# A minibinder for a Streptomyces 4'-phosphopantetheinyl transferase

The target is a 4'-phosphopantetheinyl transferase from Streptomyces.

Target sequence: MRPPRPGPPGPLPDPAAPGPTGTPAWPPGITGSITHCDGYRAAAVAHTADLPHLGIDAEPHAPLPPAVRDGITTPAERSHLQDLAATHPDVPWDRLLFSAKESVYKTCAPLAPRPLQFEDAEITFSPTARTFTAHLLLPWPAGVPAPVALGRWHTSHGILLTAAALPRPA

Starting binder sequence: DIDELFSKIVIVHNYEGEPKSYNLPPLTKKKFTKKDKELLEYALETLIEMGLTEEEKERFKKLIQ

The predicted pose of the binder on its target:
């Protein structure tokens, strides 16, 4: 496995140097998210004017350790995952849930009134549409509508991939 | 409308050591606008900083032509 390093842009300095939080410092007008796991790398980008908030996460296609699963799920999510596992047993839904929450964290952390915890996002999957929604269960200020992030997920080549974004307000 | 939302996003990905098609929708089947090519180019440069092999770099360069 090779460590990340700054890429060589043409004659000018690198455009995606790590930022203060360990994420790339995207150029003005670009919103992006990166992810990797063993043997897999991905980047998601958009023009900030079209979509200011997005996140992406890759995970191995394998279940979570039970203690981790219990630490990141809400009761509603545990019930939802049981239903999903009964009808779609080939997907490690607990790991996918973890990935979805990582994607949502990346999407929503700049907007959150405090640092996000795993139980602050409640995920609902559609197994047939390969989508999810995330409700942010945070104490939003009065008059601020609680955001709902929208996501897609995919499995291929032993990898789970999730991506989440917030719609622009109307 | 999740489809409209995700139409604004370009995703580039690579399975290291596997010269396979990079199949995440919409990358492999979408017609790329000029705006999309700019985003792909930036995404490729970011992946290069993550340590792609020379073969992987060449495959991504072909995708954005």
């Amino acid at each position: 496995m090779r460590p990340p390093r700054p890429g060589p842009p043409g004659p000018l300095p690198d455009p995606a140097a790590p930022g203060p939080t360990g994420t790339p410092a995207w150029p003005p007008g670009i919103t992006g998210s990166i992810t990797h796991c063993d043997g897999y790398r991905a980047a998601a980008v958009a023009h900030t004017a079209d979509l200011p908030h997005l996140g992406i996460d890759a995970e191995p296609h394998a279940p979570l350790p039970p203690a981790v699963r219990d630490g990141i799920t809400t009761p509603a999510e545990r019930s939802h995952l049981q239903d999903l596992a009964a009808t779609h047993p080939d997907v490690p839904w607990d790991r996918l849930l973890f990935s979805a929450k990582e994607s949502v964290y990346k999407t929503c952390a700049p907007l959150a009134p405090r640092p996000l915890q795993f139980e602050d996002a409640e995920i609902t999957f559609s197994p047939t549409a390969r989508t999810f929604t995330a409700h942010l269960l945070l104490p939003w200020p009065a008059g601020v509508p609680a955001p709902v992030a929208l996501g897609r997920w995919h499995t291929s080549h032993g990898i789970l991939l999730t991506a989440a974004a917030l719609p622009r307000p109307a | 409308d999740i489809d409209e939302l995700f139409s604004k996003i370009v995703i580039v990905h690579n399975y290291e050591g596997e010269p396979k098609s990079y199949n995440l929708p919409p990358l492999t089947k979408k017609k790329f606008t000029k705006k999309d090519k700019e985003l792909l180019e930036y995404a490729l440069e970011t992946l290069i900083e993550m340590g792609l092999t020379e073969e992987e770099k060449e495959r991504f360069k072909k995708l954005i032509q």

Every structure and outcome described here is a computed prediction, and none has been checked by experiment.

## The helices and connecting loops

Round 1 introduces L39F into the binder's second helix. In this model, the mutation appears to leave the binder worse at binding the target. L39 rests against the target's V45, A46 and H47, whereas the phenylalanine lies on R41, A42 and A43, further along the same strand. The binder shifts as a whole, and its K8 loses a hydrogen bond to the backbone of target D50. The rigid ring probably fits poorly in the space leucine occupies. The starting design remains the incumbent, the best design so far and the one on which the next round builds.

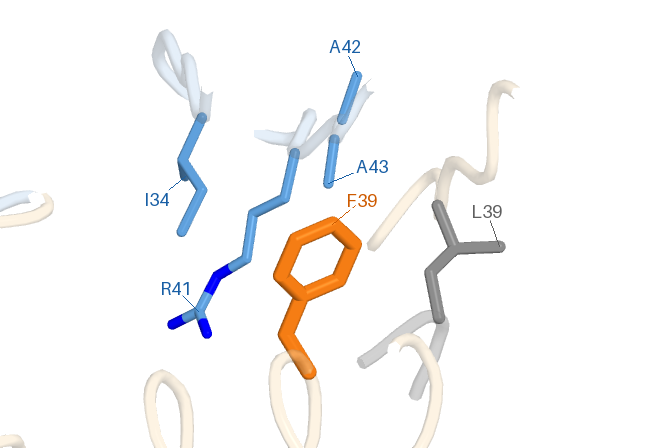
L39F near target I34, R41, A42 and A43, with the old binder laid onto the new pose, the old side chain in gray, the new one in orange and target residues in blue. Throughout, dashed lines are the polar contacts of just the one model drawn; only those that persist from model to model count as bonds in the text.

Round 2 makes the loop mutation L24F, and the variant should bind the target about as well as the incumbent. L24 has no consistent partner, while F24 spreads across the target's R152, W153, H154, L161, T162 and A163. Binder P25 also reaches H154, although K8 again loses its hydrogen bond to the target. The contacts do not explain why so much new packing brings no predicted benefit. The mutation is not kept.

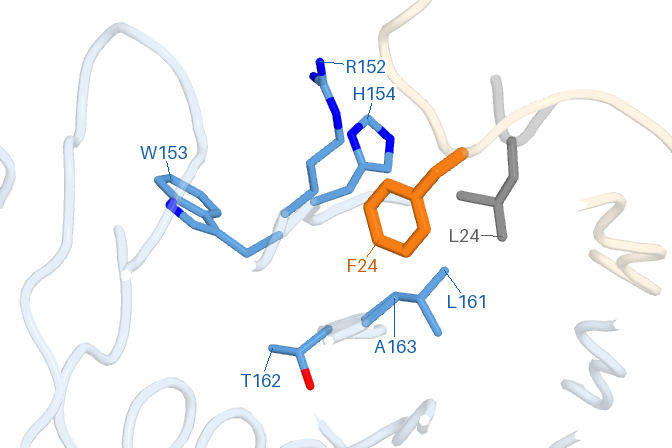
L24F beside target R152 to H154 and L161 to A163, with the old binder laid onto the new pose.

Following E49W in round 3, the modelled complex shows essentially unchanged binding. E49, in the binder's second helix, only grazes target A16, and the tryptophan settles against target P15. Aromatic rings often pair well with proline, but this proline-rich stretch near the target's N terminus may be too mobile to offer much support. The incumbent stands.

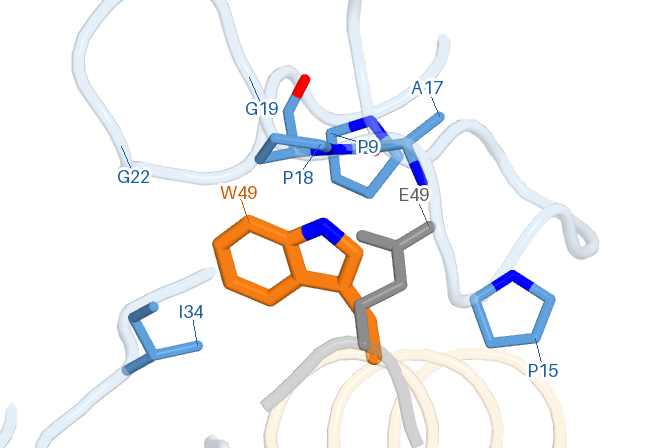
E49W with target residues including P15, A17, P18 and I34.

Round 4 combines F6T and K20E, under which the interface is predicted to become weaker. F6 projects from the binder's first helix onto the target's G151, R152 and A163. Glycine and alanine leave room for a broad ring to lie close to the sheet, and the short threonine reaches only R152. Binder I11 also loses contact with target I56. Loop position 20 merely brushes target H157 as either lysine or glutamate, so the missing ring is the likelier cause, though the pair does not isolate it. Both mutations are discarded.

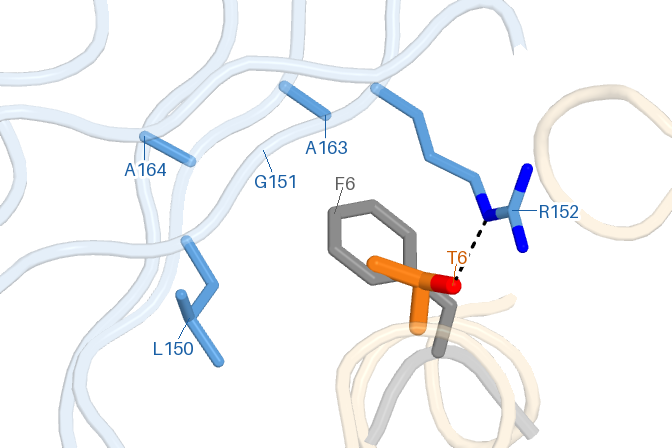
F6T against target L150, G151, R152, A163 and A164.

With L52F in round 5, the binder appears in the model to grip the target more tightly. L52, in the loop after the second helix, hardly reaches target R41. The phenylalanine covers R41, A42 and A43, where small alanines and the hydrocarbon part of arginine offer a plausible bed for a ring. Nearby contacts rearrange: binder L47 leaves R41 and A42, while binder I9 and L39 gain target A44 and I30, respectively. F39 reached the same patch in round 1, but gave up the leucine's contacts to do so, whereas position 52 has little to surrender. This variant becomes the incumbent.

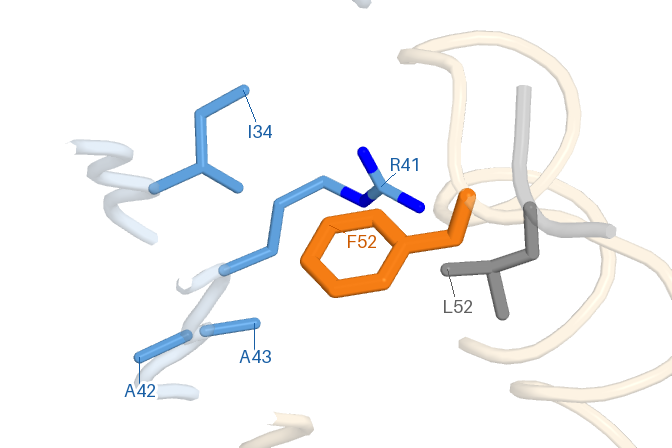
L52F near target I34, R41, A42 and A43, with the old binder laid onto the new pose.

## The paired strands and flanking surfaces

Round 6 tests V10Y with L27F, and in this model the pair leaves the binder worse at binding. Position 10 belongs to the binder strand that pairs with the target's sheet, and its backbone hydrogen bond to target V45 survives. In the binder's loop, L27 lies on target R152, W153, H154 and L161; phenylalanine exchanges H154 for T162 and A163. Elsewhere, the salt bridge from binder K35 to target D50 disappears, as does a hydrogen bond from binder Y42 to the backbone of target P28. Either larger side chain could be disturbing the fit, and neither is kept.

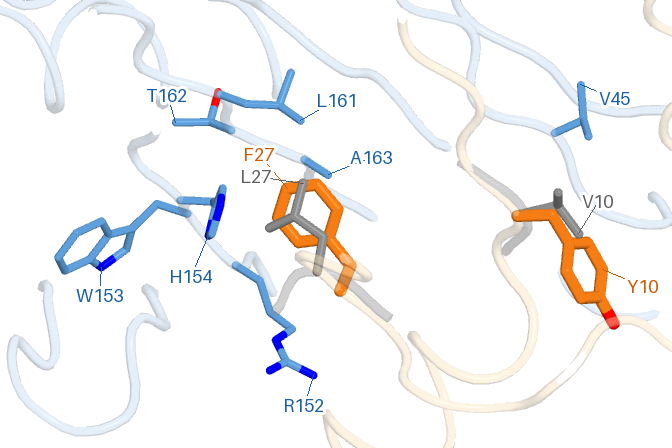
L27F and V10Y with target V45, R152 to H154 and L161 to A163.

Round 7 pairs L5W with M50V, a variant that should bind less tightly than the incumbent. L5, in the binder's first helix, meets a nonpolar cluster of target L51, L150, A165 and P167. Tryptophan misses L51 despite its greater size, which suggests a mismatch of shape. At the end of the second helix, M50 touches target P24, W26 and I34, and valine no longer reaches W26. The two effects cannot be separated, and the incumbent is retained.

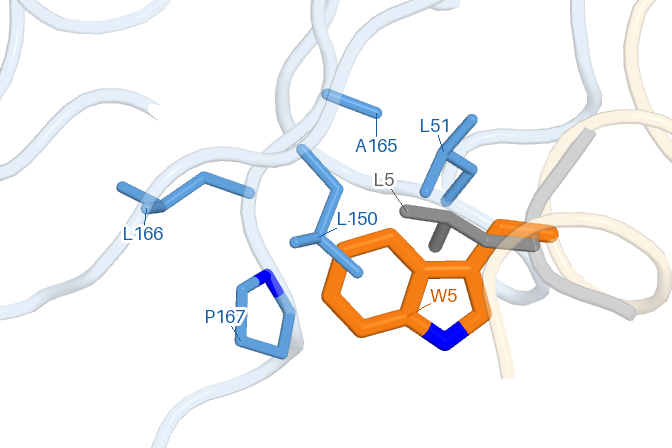
L5W among target L51, L150, A165, L166 and P167.

Following L39Y in round 8, the complex is predicted to show severely impaired binding. In the incumbent, L39 nestles against the target's I30, V45, A46 and H47. With tyrosine, the model cannot place the binder reliably, so no new contacts can be described. Together with L39F, this suggests a site too confined for an aromatic ring, with the hydroxyl perhaps adding a cost for burying a polar group. Leucine stays.

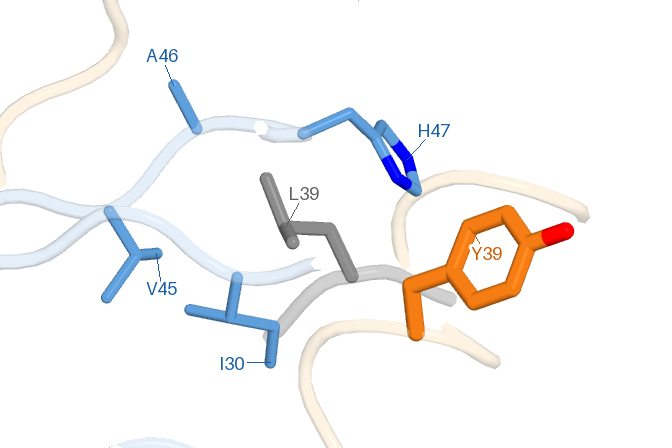
L39Y beside target I30, V45, A46 and H47, with the variant laid onto the earlier design's pose.

Round 9 brings V12Y and M50Q, under which the computed interface becomes weaker. Binder position 12 keeps its backbone hydrogen bond to target A43, but the tyrosine finds no additional partner. Q50 retains target P24 and I34 and loses W26. Binder T46 gains a hydrogen bond to the backbone of target A25, while Y42 loses its bond to target P28 and F52 slips off target A42. Crowding by the tyrosine is possible, but these mixed changes identify no clear cause. The pair is dropped.

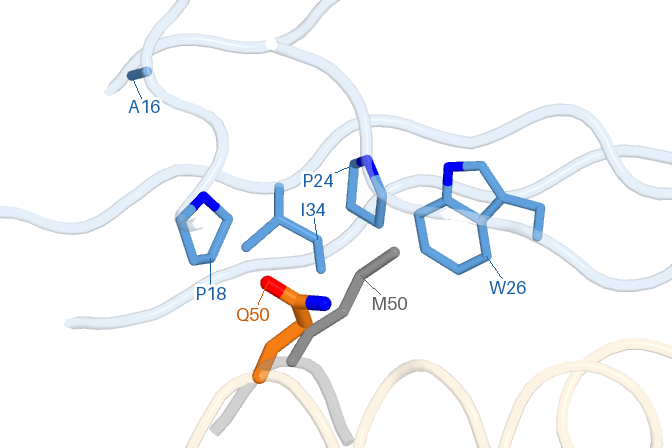
M50Q near target A16, P18, P24, W26 and I34.

## Around target Y40 and R41

With E16R and T53A in round 10, the binder is predicted to hold the target less tightly. E16, just beyond the binder's strand, forms a backbone hydrogen bond with target G39 and a salt bridge with target R41. Arginine preserves the backbone bond but loses both the bridge and the packing against G39. In another binder loop, T53 only skims R41, and alanine has no lasting contact. Reversing the charge near R41 is the more obvious liability, although it is not tested alone. Neither mutation is carried forward.

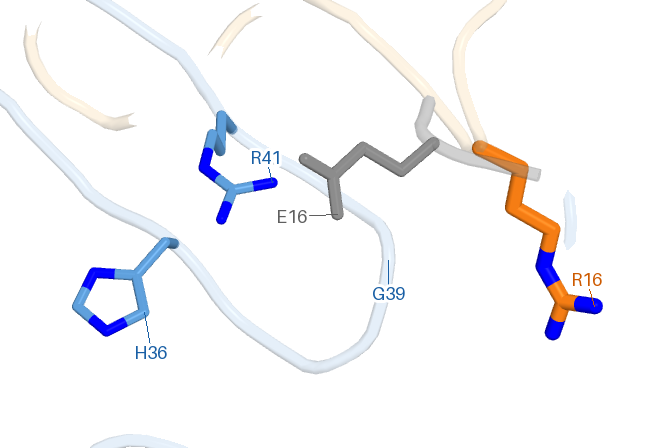
E16R with target H36, G39 and R41.

Round 11 combines N14D and E56R, which in this model appear to leave the binder poorer at binding. Strand position 14 keeps its backbone hydrogen bond to target R41, and the aspartate also packs against that residue. E56, in the binder's third helix, forms a salt bridge with R41, so its replacement puts two positive charges close together. That repulsion could account for the result, though aspartate, which is poorly suited to strands, may contribute. The incumbent is unchanged.

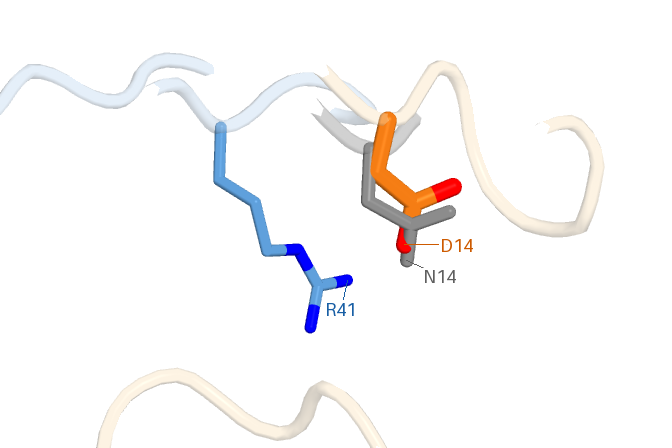
N14D beside target R41.

Round 12 makes H13K and Y42K, and this variant is expected to bind less tightly than the incumbent. H13, on the binder's strand, hydrogen-bonds to target Y40 and packs against Y40 and A42. Lysine retains only the packing on Y40. In the second helix, Y42 lies against target P27 and I30 and hydrogen-bonds to the backbone of P28, whereas K42 touches only I30. Each mutation trades a ring that both packs and hydrogen-bonds for a flexible, charged chain, so both may be costly. They are set aside.

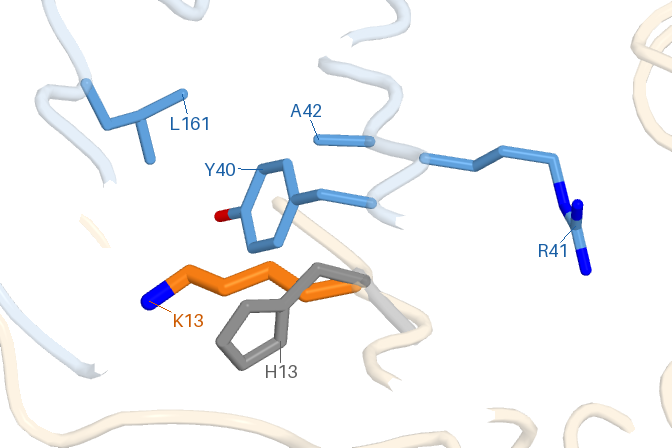
H13K near target Y40, R41, A42 and L161.

## The helix contacts and the binder's strand

Following L5I and L24T in round 13, the complex shows improved binding in the model. I5 keeps target L51 and P167 but gives up L150 and A165. T24 loses the contact that L24 makes with target L161 in the incumbent. The gains lie elsewhere: binder P26 now packs on L161, V10 packs on target V45, and Y15 hydrogen-bonds to the backbone of target S156. The mutations may let neighboring residues settle more closely, though neither can be credited alone. Unlike W5, I5 preserves the contact with L51, which may matter more than covering the whole cluster. Both mutations enter the incumbent.

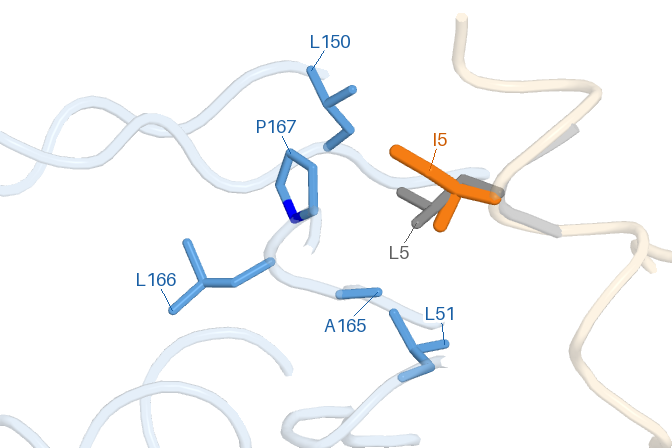
L5I among target L51, L150, A165, L166 and P167.

Round 14 changes the binder's strand with V10N and H13V, under which the interface is predicted to become much weaker. N10 keeps the backbone hydrogen bond to target V45 but loses valine's packing there. V13 still touches target Y40 and A42, yet its side chain cannot hydrogen-bond to Y40. Binder I9 and I11 also lose their contacts with target A44 and I56, respectively. Asparagine favors strands less than valine does, so the paired strand may be loosening more broadly. The pair is rejected.

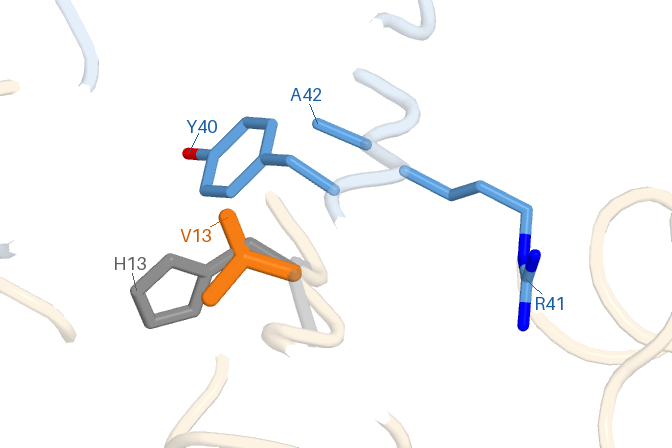
H13V against target Y40, R41 and A42.

With K35R and M50N in round 15, the modelled binder appears to bind more tightly. At the start of its second helix, R35 preserves lysine's packing on target H47 and salt bridge to D50. At the other end, M50 touches target W26 and I34 in the incumbent, while N50 touches P24 and I34. Binder L47 and F52 both gain contact with I34, and T46 hydrogen-bonds to the backbone of target A25, although Y42 loses its bond to target P28.

V50 and Q50 also lacked W26, and the Q50 variant also gained the A25 bond, so neither feature explains the different outcome. Closer packing around I34 may help, as may arginine's broader charged group, but every substitution at position 50 comes with a different companion. Both mutations are carried forward.

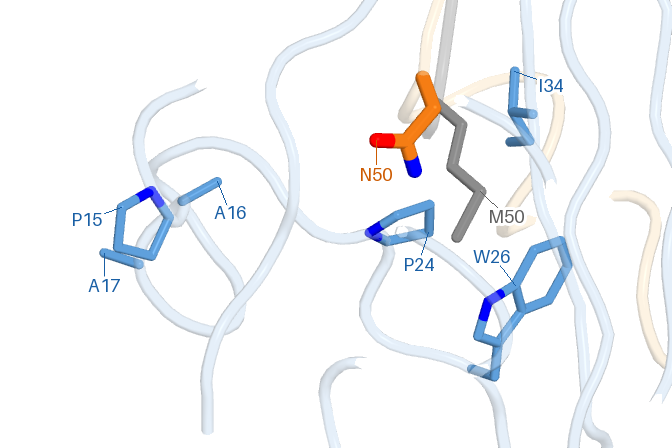
M50N with target residues including P24, W26 and I34.

Round 16 pairs H13V with N14S, and in this model the binder emerges worse at binding. V13 again keeps its packing but loses the hydrogen bond to target Y40, while S14 maintains the backbone bond to target R41. Binder Y15 moves its hydrogen bond from the backbone of target S156 to that of H157, and binder E18 loses contact with H157. Every variant lacking H13 loses the Y40 bond and fares worse, which suggests that the bond matters, though each has a second mutation. The predicted decline is smaller than in round 14, hinting that V10N adds a substantial cost there. The incumbent holds.

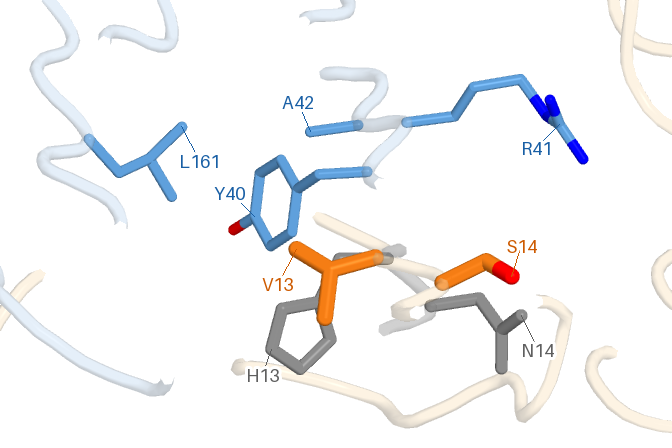
H13V and N14S near target Y40, R41, A42 and L161.

Round 17 combines N14S with P26D, and the variant should bind less tightly than the incumbent. S14 again preserves the backbone bond to target R41. Binder P26 rests on target H154 and L161, whereas aspartate makes no stable contact, and the neighboring L27 loses target A163. Removing proline probably costs both nonpolar packing and loop rigidity. Serine may contribute too, since both N14S variants lose the contacts of binder Y15 with target S156 and binder E18 with target H157. Binder E16 forms a salt bridge to R41, but it does not rescue the variant, which is discarded.

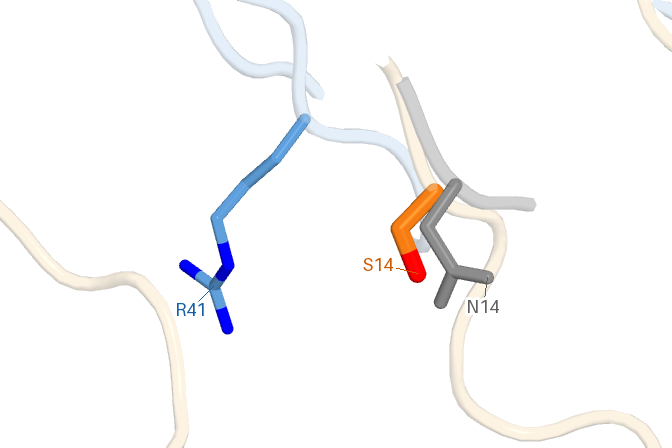
N14S beside target R41.

## What the target asks of a binder

The best design overall comes from round 15 and carries L5I, L24T, K35R, M50N and L52F. It is predicted to bind far better than the starting design, and its interface is modelled with confidence.

Final binder sequence: DIDEIFSKIVIVHNYEGEPKSYNTPPLTKKKFTKRDKELLEYALETLIENGFTEEEKERFKKLIQ

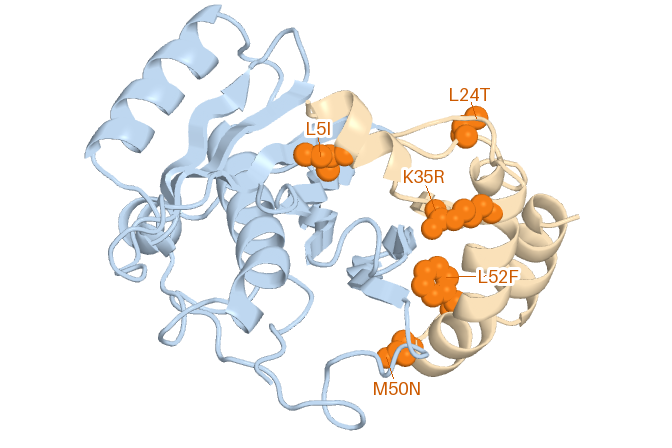
The final complex, with the target in pale blue, the binder in pale orange and the side chains that differ from the start as orange spheres.

The predictions favor a binder that extends the target's sheet, with the backbones of binder positions 10, 12, 14 and 16 bonded to target V45, A43, R41 and G39. Those bonds persist even in poorer variants, so side chains still matter. The preferred strand region has branched nonpolar residues at positions 9 to 12, histidine at 13 to hydrogen-bond with target Y40, asparagine at 14, and tyrosine at 15 toward target S156 and H157.

Around that strand, the predictions favor rings on shallow surfaces: binder F6 over target G151 and A163, Y42 against target P27 and I30, and F52 across target R41 to A43. F52 is the only improvement traced to a single mutation. Aliphatic side chains suit binder position 5 beside target L51, position 39 beside target V45 to H47, and position 47 beside target W26 and I34, while binder P26 and L27 cover target H154 and L161. The favored charges complement the target, with binder R35 facing D50, D3 facing R152, and acidic residues at 16 and 56 near R41. T24 and N50 belong to the best design, though their individual value is unresolved.

The clearest thing to avoid is an aromatic residue at binder position 39. Paired mutations also argue against positive charge near target R41, replacing the binder's rings at 6, 13, 26 or 42, and adding bulk at 5, 10, 12 or 27. Large side chains at binder positions 24 and 49 add contact without any predicted gain in binding.